The target was a DUF3168 domain-containing protein from Desulfovibrio vulgaris: MNTFDIMDTWAQALVIDAELGALCTTAFGAPLKVFVGLDVAHEPEKKDAPYVCLQPAGDERGPEAEEHRWGIIIYFGVHVQAKPDKTANIVTEPAIVAMERQFAPAVMRVLAGTTCPPVVGEGTTHPAKGGYAERDMVVTVREPNVIGIGSDGWQ

The starting design was a 77-residue minibinder: NFAEAIAQSDRVTEEDLQLLKQEIERVKYQILEALDENGDDPDNPEVRRLRRRFFALRQVFYSSLFKYDPQIRRENQ

Computed backbone of the complex, before any changes:
Amino acid sequence: MNTFDIMDTWAQALVIDAELGALCTTAFGAPLKVFVGLDVAHEPEKKDAPYVCLQPAGDERGPEAEEHRWGIIIYFGVHVQAKPDKTANIVTEPAIVAMERQFAPAVMRVLAGTTCPPVVGEGTTHPAKGGYAERDMVVTVREPNVIGIGSDGWQ
Amino acid sequence: NFAEAIAQSDRVTEEDLQLLKQEIERVKYQILEALDENGDDPDNPEVRRLRRRFFALRQVFYSSLFKYDPQIRRENQ
Repeated sequence: MNTFDIMDTWAQALVIDAELGALCTTAFGAPLKVFVGLDVAHEPEKKDAPYVCLQPAGDERGPEAEEHRWGIIIYFGVHVQAKPDKTANIVTEPAIVAMERQFAPAVMRVLAGTTCPPVVGEGTTHPAKGGYAERDMVVTVREPNVIGIGSDGWQ
Repeated sequence: NFAEAIAQSDRVTEEDLQLLKQEIERVKYQILEALDENGDDPDNPEVRRLRRRFFALRQVFYSSLFKYDPQIRRENQ
């Protein structure tokens, strides 16, 4: 198993998930776009939202090759048509809320249900403008101990 | 260039990571300012240059974080 096997597994899971697909249509008016690998000449943009971009962050082997760990960077982008909501004394930026409460959690739920679930690492949601919000994070995947074929003992 | 020096370094410190994080935030605000100054045109050359730098800095930051400080990346499992 290599980094691109993991990212291919994740990309397939993301594009077929019915709930995530429905969320993208209803909240963002467009299907999810998944980038496997970051092309620095064609970085994901507002027009590509809603998107997920998967990029290798490196890998390392544990002592005596008993474990392999992969770092993967996840870049998220969403664009909403809604304007900031001003209800009473509360002003809500809708793209940040959609990212934090809907899109990013839905993506992570899908990845967690795969055969190579990530361990969540550090991440940042950046300031939004014009209804466009971006988030990025790094996650870790561990190669399973194959002693128990058919085991779901991943964590 | 600070980001390039970190990317090529064999040793990365907690302070280096914090400086990278601050630079990433600063570049994001520069993108927003460049959009304001240029009619929200995402194809404006300055906006494009800043976005390329934004992705490059985030790539360096997360690769460095994963590679050189596994203790910082631990979340509660």

The site was a face of target strands carrying I73, Y75 and V138 alongside acidic E134 and D136, bordered by loops bearing E43, P44, H126 and K129. The binder laid its third helix across the strands, while its second helix met the loop around target H126. Nothing here was measured in an experiment: all structures and effects on binding were computed.

## Mutant 1: N1→D

N1→D was predicted to be affinity-neutral. Neither residue at the binder's N-terminus kept in touch with the target, so the new charge apparently had no partner.

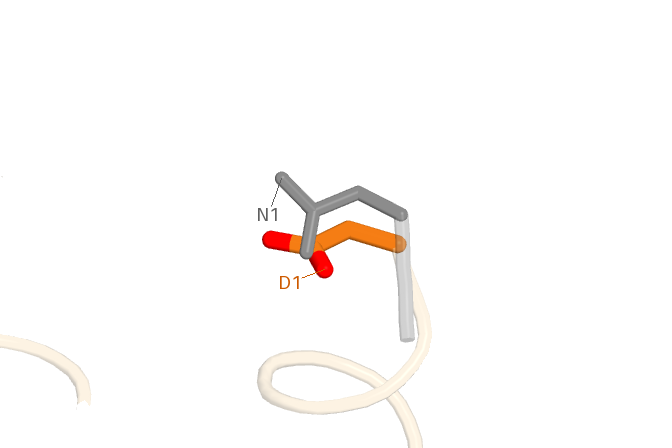
N1→D, with no target residue near enough to draw; close-ups show old side chains in gray, new ones in orange and target residues in blue. In every panel, a dashed line is a polar contact in that particular model; some don't hold up in repeat predictions, and the text doesn't count them.

## Mutant 2: L35→D/F61→Y/S63→T

Put simply, L35→D/F61→Y/S63→T left the binder sticking just as before in the model. Binder D35 gave up leucine's packing against target K129, while Y61 kept the ring's contact with target E122 and added a hydrogen bond. Position 63 only grazed the target either way. Gain and loss may have cancelled, or both been small.

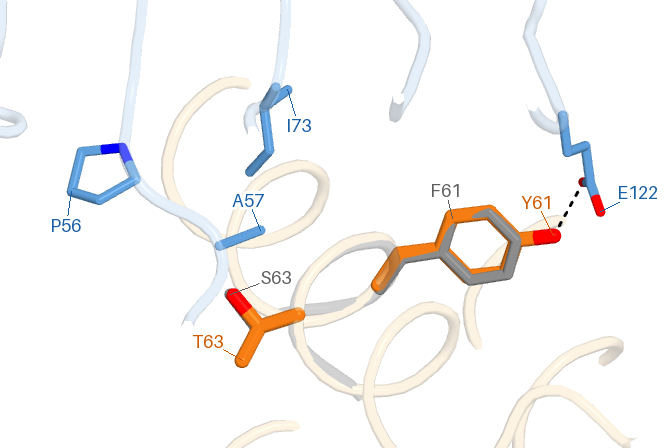
F61→Y and S63→T with target P56, A57, I73 and E122.

## Mutant 3: D36→Q

The predicted verdict on D36→Q was an equivalent binder. Neutral glutamine on the second helix lost the salt bridge to target K129, suggesting that this ion pair contributed little.

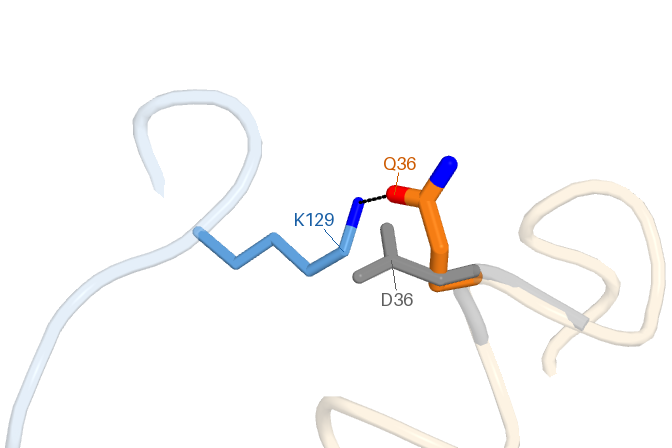
D36→Q with target K129.

## Mutant 4: Y29→R/R48→H/R51→K

What Y29→R/R48→H/R51→K did was reduce predicted binding. Binder R51 had hydrogen-bonded to the backbone of target P44 and paired with target E134; lysine, lacking the broad guanidinium group, did neither. Binder R29 also lost tyrosine's packing on target P127, while position 48 stayed marginal. Losing R51 was a plausible cause, but it was not tested alone.

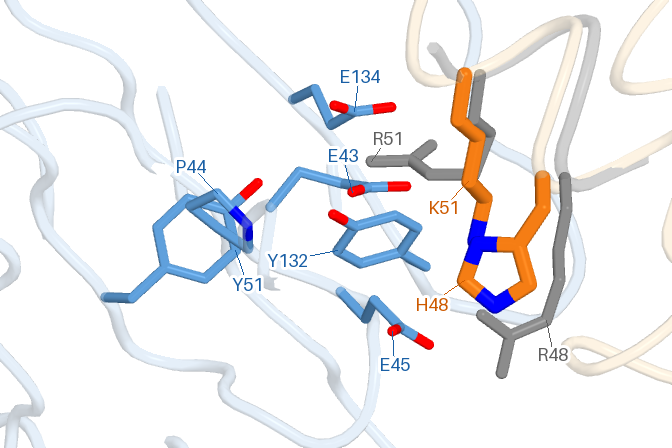
R51→K and R48→H with target E43, P44, E45 and E134.

## Mutant 5: F66→I

Against the best design so far, F66→I was computed to be equivalent. The binder's phenylalanine had spread over the target strands at A57 to D59 and R69 to G71. Isoleucine covered less, resting on target G71 and V138, yet a smaller hydrophobic group seemed sufficient.

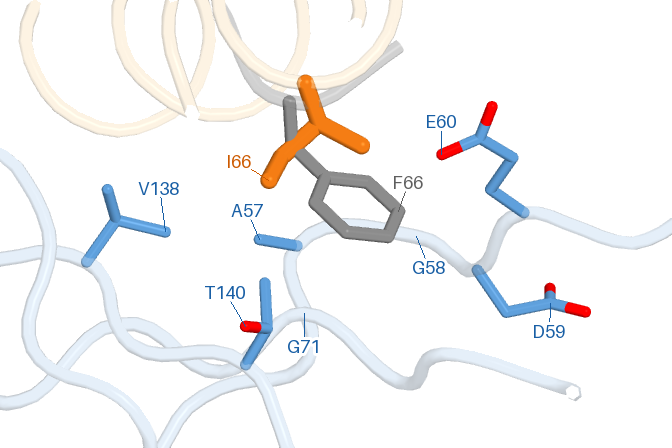
F66→I with target A57, G58, D59, G71 and V138.

## Mutant 6: E75→Y

When E75→Y was introduced, the modelled complex was no different in strength. Near the end of the binder's third helix, neither side chain held a lasting contact with the target.

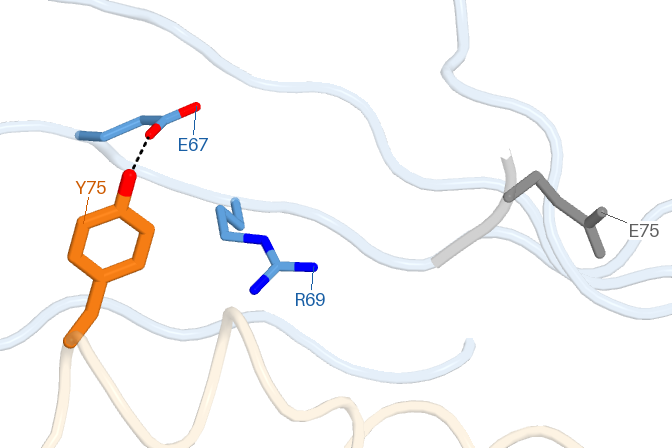
E75→Y, with the old binder laid onto the new pose, near target E67 and R69.

## Mutant 7: P70→N

P70→N was predicted to be affinity-enhancing. The proline, late in the third helix, had made no stable contact. Asparagine packed against target E60 and hydrogen-bonded to target R69. Further along, binder R73 came to rest on target R69, and binder R74 formed a salt bridge with target E60. Proline cannot donate a backbone hydrogen bond, so removing it may have helped the helix end settle onto this charged patch. This mutant became the best design so far.

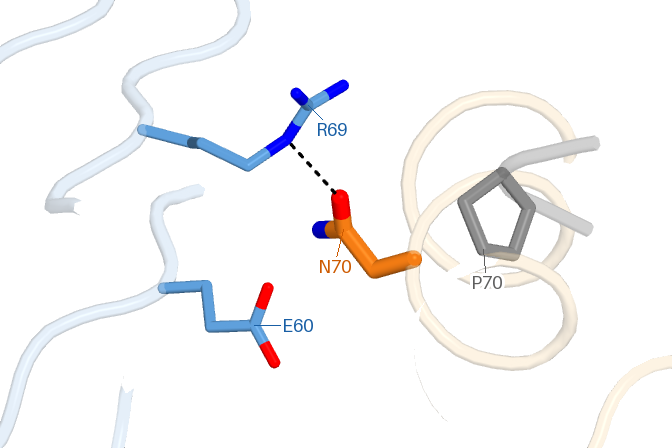
P70→N with target E60 and R69.

## Mutant 8: D69→R

In short, D69→R was expected to leave the grip on the target unchanged. The binder's aspartate had been out of contact, and arginine only brushed target G121 and E122, forming no salt bridge. Binder N70 lost its hydrogen bond to target R69 at no evident cost.

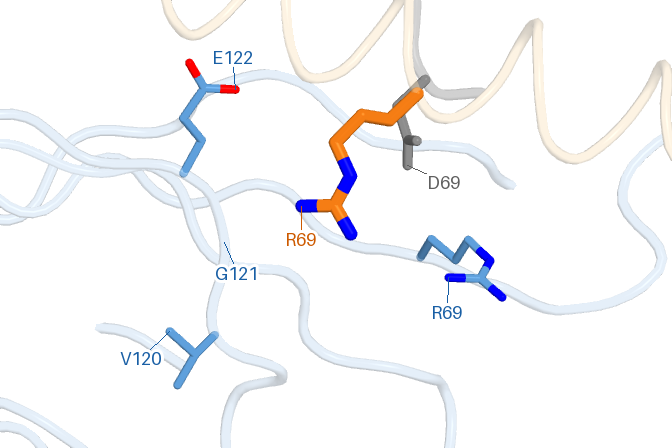
Binder D69→R with target R69, V120, G121 and E122.

## Mutant 9: L32→E/R58→W/Q59→T

For L32→E/R58→W/Q59→T, the predicted verdict was a severely impaired binder. Tryptophan at binder position 58 packed on target Y75, T124, H126 and D136, but could not replace arginine's salt bridges to target E134 and D136. Binder E32 lost leucine's packing on target K129, and binder K28 slipped off target H126 and P127. Binder T59 kept glutamine's contacts and added a hydrogen bond to target Y75, making the other two replacements the likelier culprits.

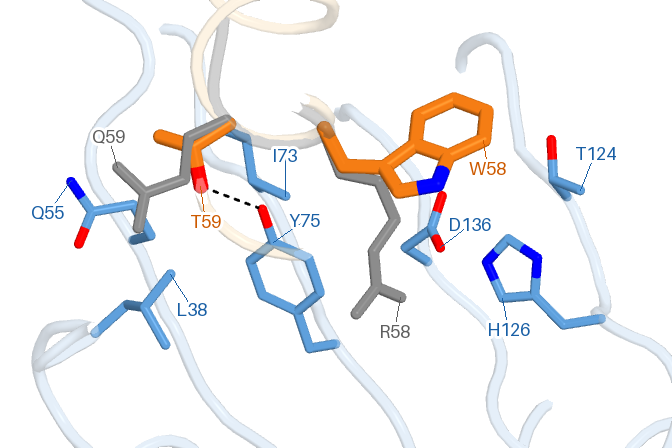
R58→W and Q59→T with target Q55, I73, Y75, H126 and D136.

## Mutant 10: L32→E/R52→N/Q59→V

L32→E/R52→N/Q59→V, basically, cut predicted binding sharply. Binder V59 lost glutamine's packing on target Q55 and I73 and its backbone hydrogen bond with target Y75; position 52 remained peripheral. Binder E32 again failed to pack on target K129, and binder K28 again left target H126 and P127. L32→E was common to this large drop and the previous one, which suggested, without proving, that leucine helped seat the second helix.

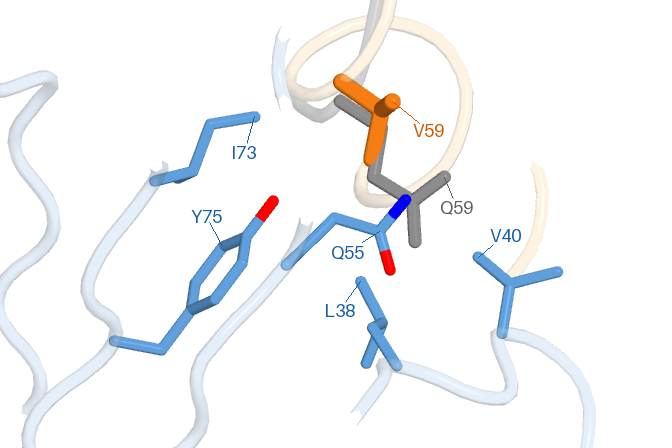
Q59→V with target L38, Q55, I73 and Y75.

## Mutant 11: K21→R/Q59→G/R74→Q

K21→R/Q59→G/R74→Q and the best design so far came out equivalent in predicted strength. Binder R21 preserved the salt bridge with target E122, and binder Q74 held target E60 by a hydrogen bond instead of an ion pair. Glycine at 59 scarcely reached target I73 and Y75, though binder R52 gained a hydrogen bond to the backbone of target V40. The glutamine at 59 thus seemed dispensable, and losing its contacts was unlikely by itself to explain the previous drop.

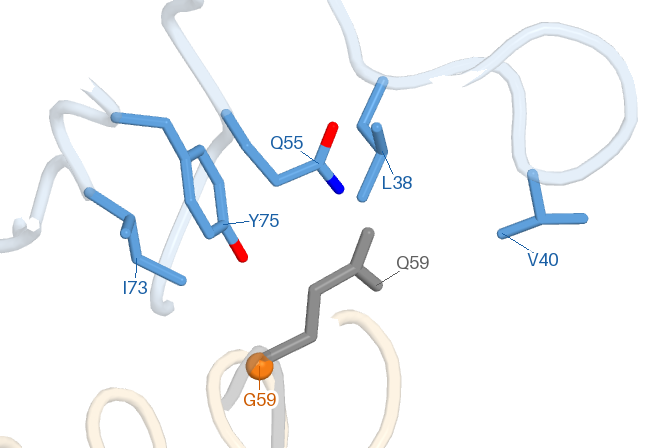
Q59→G with target L38, Q55, I73 and Y75.

## Mutant 12: N38→H

With N38→H introduced, the complex was predicted to be neither tighter nor weaker. This position on the binder's second helix stayed clear of the target with either residue.

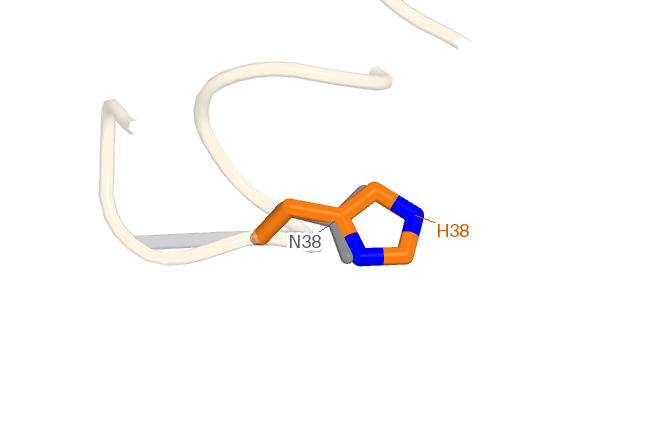
N38→H, with no target residue near enough to draw.

## Mutant 13: R58→M

R58→M was computed to be affinity-reducing. Methionine, in the middle of the third helix, still packed on target Y75 and D136, but the salt bridges to target E134 and D136 were gone. As a lone replacement, it pointed to arginine's charged tip as the useful part, and fitted the earlier result with tryptophan.

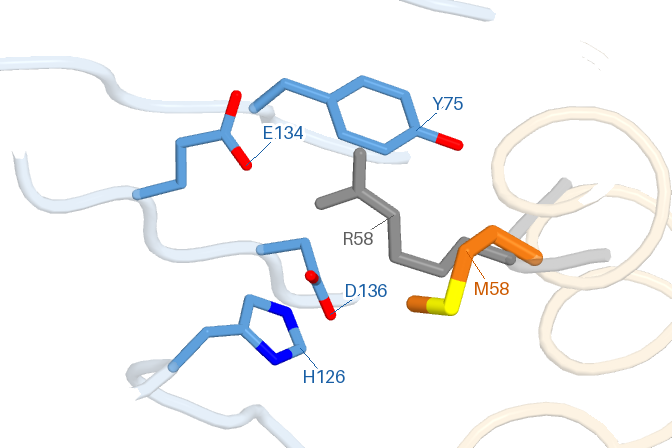
R58→M with target Y75, H126, E134 and D136.

## Mutant 14: Q59→T/Y62→N/D69→R

Put simply, Q59→T/Y62→N/D69→R made the binder stick more tightly in the model. Binder T59 hydrogen-bonded to target Y75. Binder N62 kept tyrosine's packing on target I73, M137 and V138 and a hydrogen bond to target D136, while trading a bond to the D136 backbone for one to the V138 backbone. Binder R69 now bonded to the backbone of target V138 too, and binder R52 engaged target V40 and E43. Contacts from binder K21 and L65 to target E122 disappeared.

The smaller residue at 62 may have let the helix sit closer to the strands. D69→R alone had been neutral, so the gain probably needed at least one of the other replacements. This mutant became the best design so far.

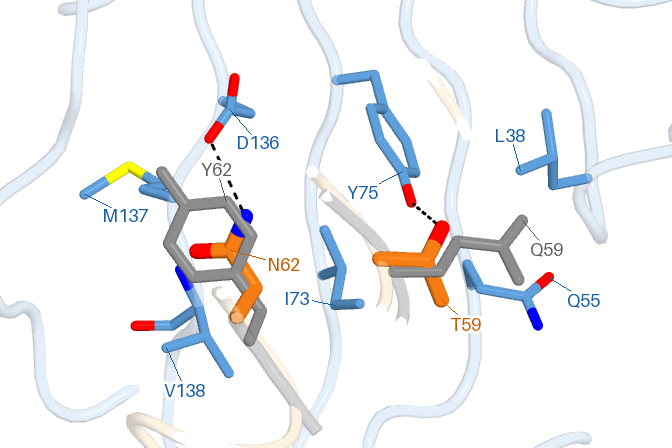
Y62→N and Q59→T with target I73, Y75, D136, M137 and V138.

## Mutant 15: R52→I/R58→M/F66→M

The computed verdict on R52→I/R58→M/F66→M was a greatly impaired binder. Binder I52 lost the hydrogen bond to the backbone of target V40 and the salt bridge with target E43. Binder M58 lost the salt bridges to target E134 and D136, plus hydrogen bonds to target H126 and the R135 backbone. Binder M66 shrank to the footprint tolerated earlier with isoleucine. R58→M had already hurt alone, and stripping another arginine from this acidic surface plausibly deepened the loss.

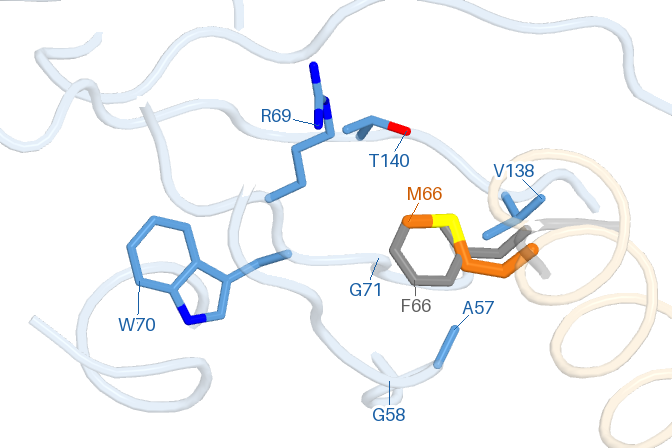
F66→M with target G58, W70, G71, V138 and T140.

## Mutant 16: F54→D

What F54→D did was lower the expected affinity. The binder's phenylalanine had packed against target H126. Aspartate removed that contact and put a negative charge near target E134, where repulsion was likely. Binder K28 and Y29 also came away from target P127.

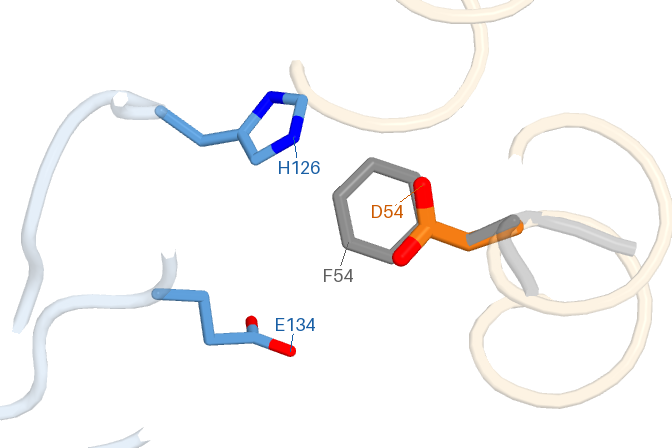
F54→D with target H126 and E134.

## Mutant 17: K28→G/F55→R/L65→V

Compared with the best design so far, K28→G/F55→R/L65→V was predicted to be weaker. Glycine removed the binder lysine's packing on target H126 and P127 and its salt bridge to target E134; it also tends to destabilize helices. Binder R55 gained salt bridges to target E43 and E134 and a hydrogen bond to the P44 backbone, but binder R51 lost its own bond there and binder R52 lost its hold on target V40. Binder V65 still packed on target V138. The new arginine may have displaced its neighbours, though the effects could not be separated.

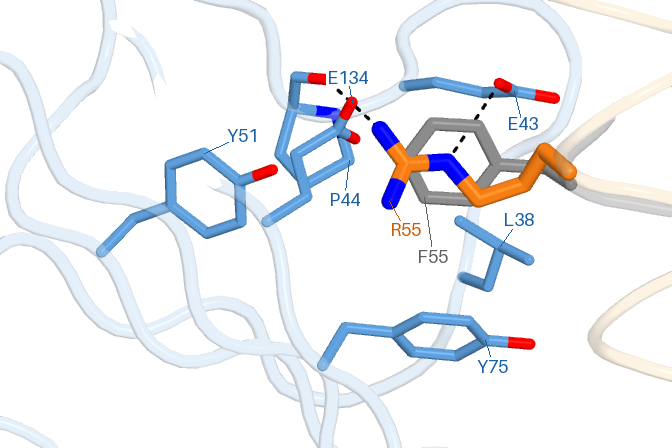
F55→R with target L38, E43, P44, Y75 and E134.

## What the target wanted

The best design overall was mutant 14, which carried Q59→T/Y62→N/D69→R/P70→N and was predicted to bind far better than the start: NFAEAIAQSDRVTEEDLQLLKQEIERVKYQILEALDENGDDPDNPEVRRLRRRFFALRTVFNSSLFKYRNQIRRENQ

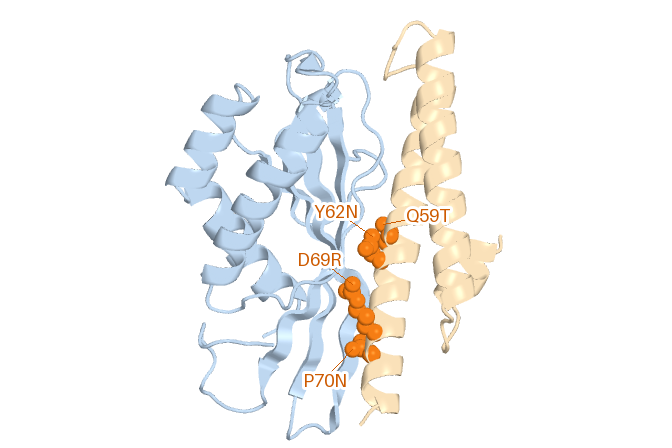
The final complex, with the target pale blue, the binder pale orange and side chains that differ from the start as orange spheres.

The predictions favored a third helix that met the target's acidic residues with arginines. The clearest case was binder R58, against target E134 and D136; binder R51 and R52 had support only from combined replacements. They also favored an aromatic residue at binder 54 against target H126, and asparagine over proline at binder 70, beside target E60. Binder T59, N62 and R69 worked as a set, hydrogen-bonding to target Y75, D136 and the V138 backbone.

On less direct evidence, the predictions favored keeping binder K28 and L32 against the target loop from H126 to K129, and binder F55 against target L38, P44 and Y75. Binder 66 accepted a smaller hydrophobic side chain in the starting design, and positions 1, 36, 38 and 75 tolerated the replacements tried. The things to avoid were an uncharged residue at binder 58, an acid at 54 beside target E134 and, probably, an acid at 32.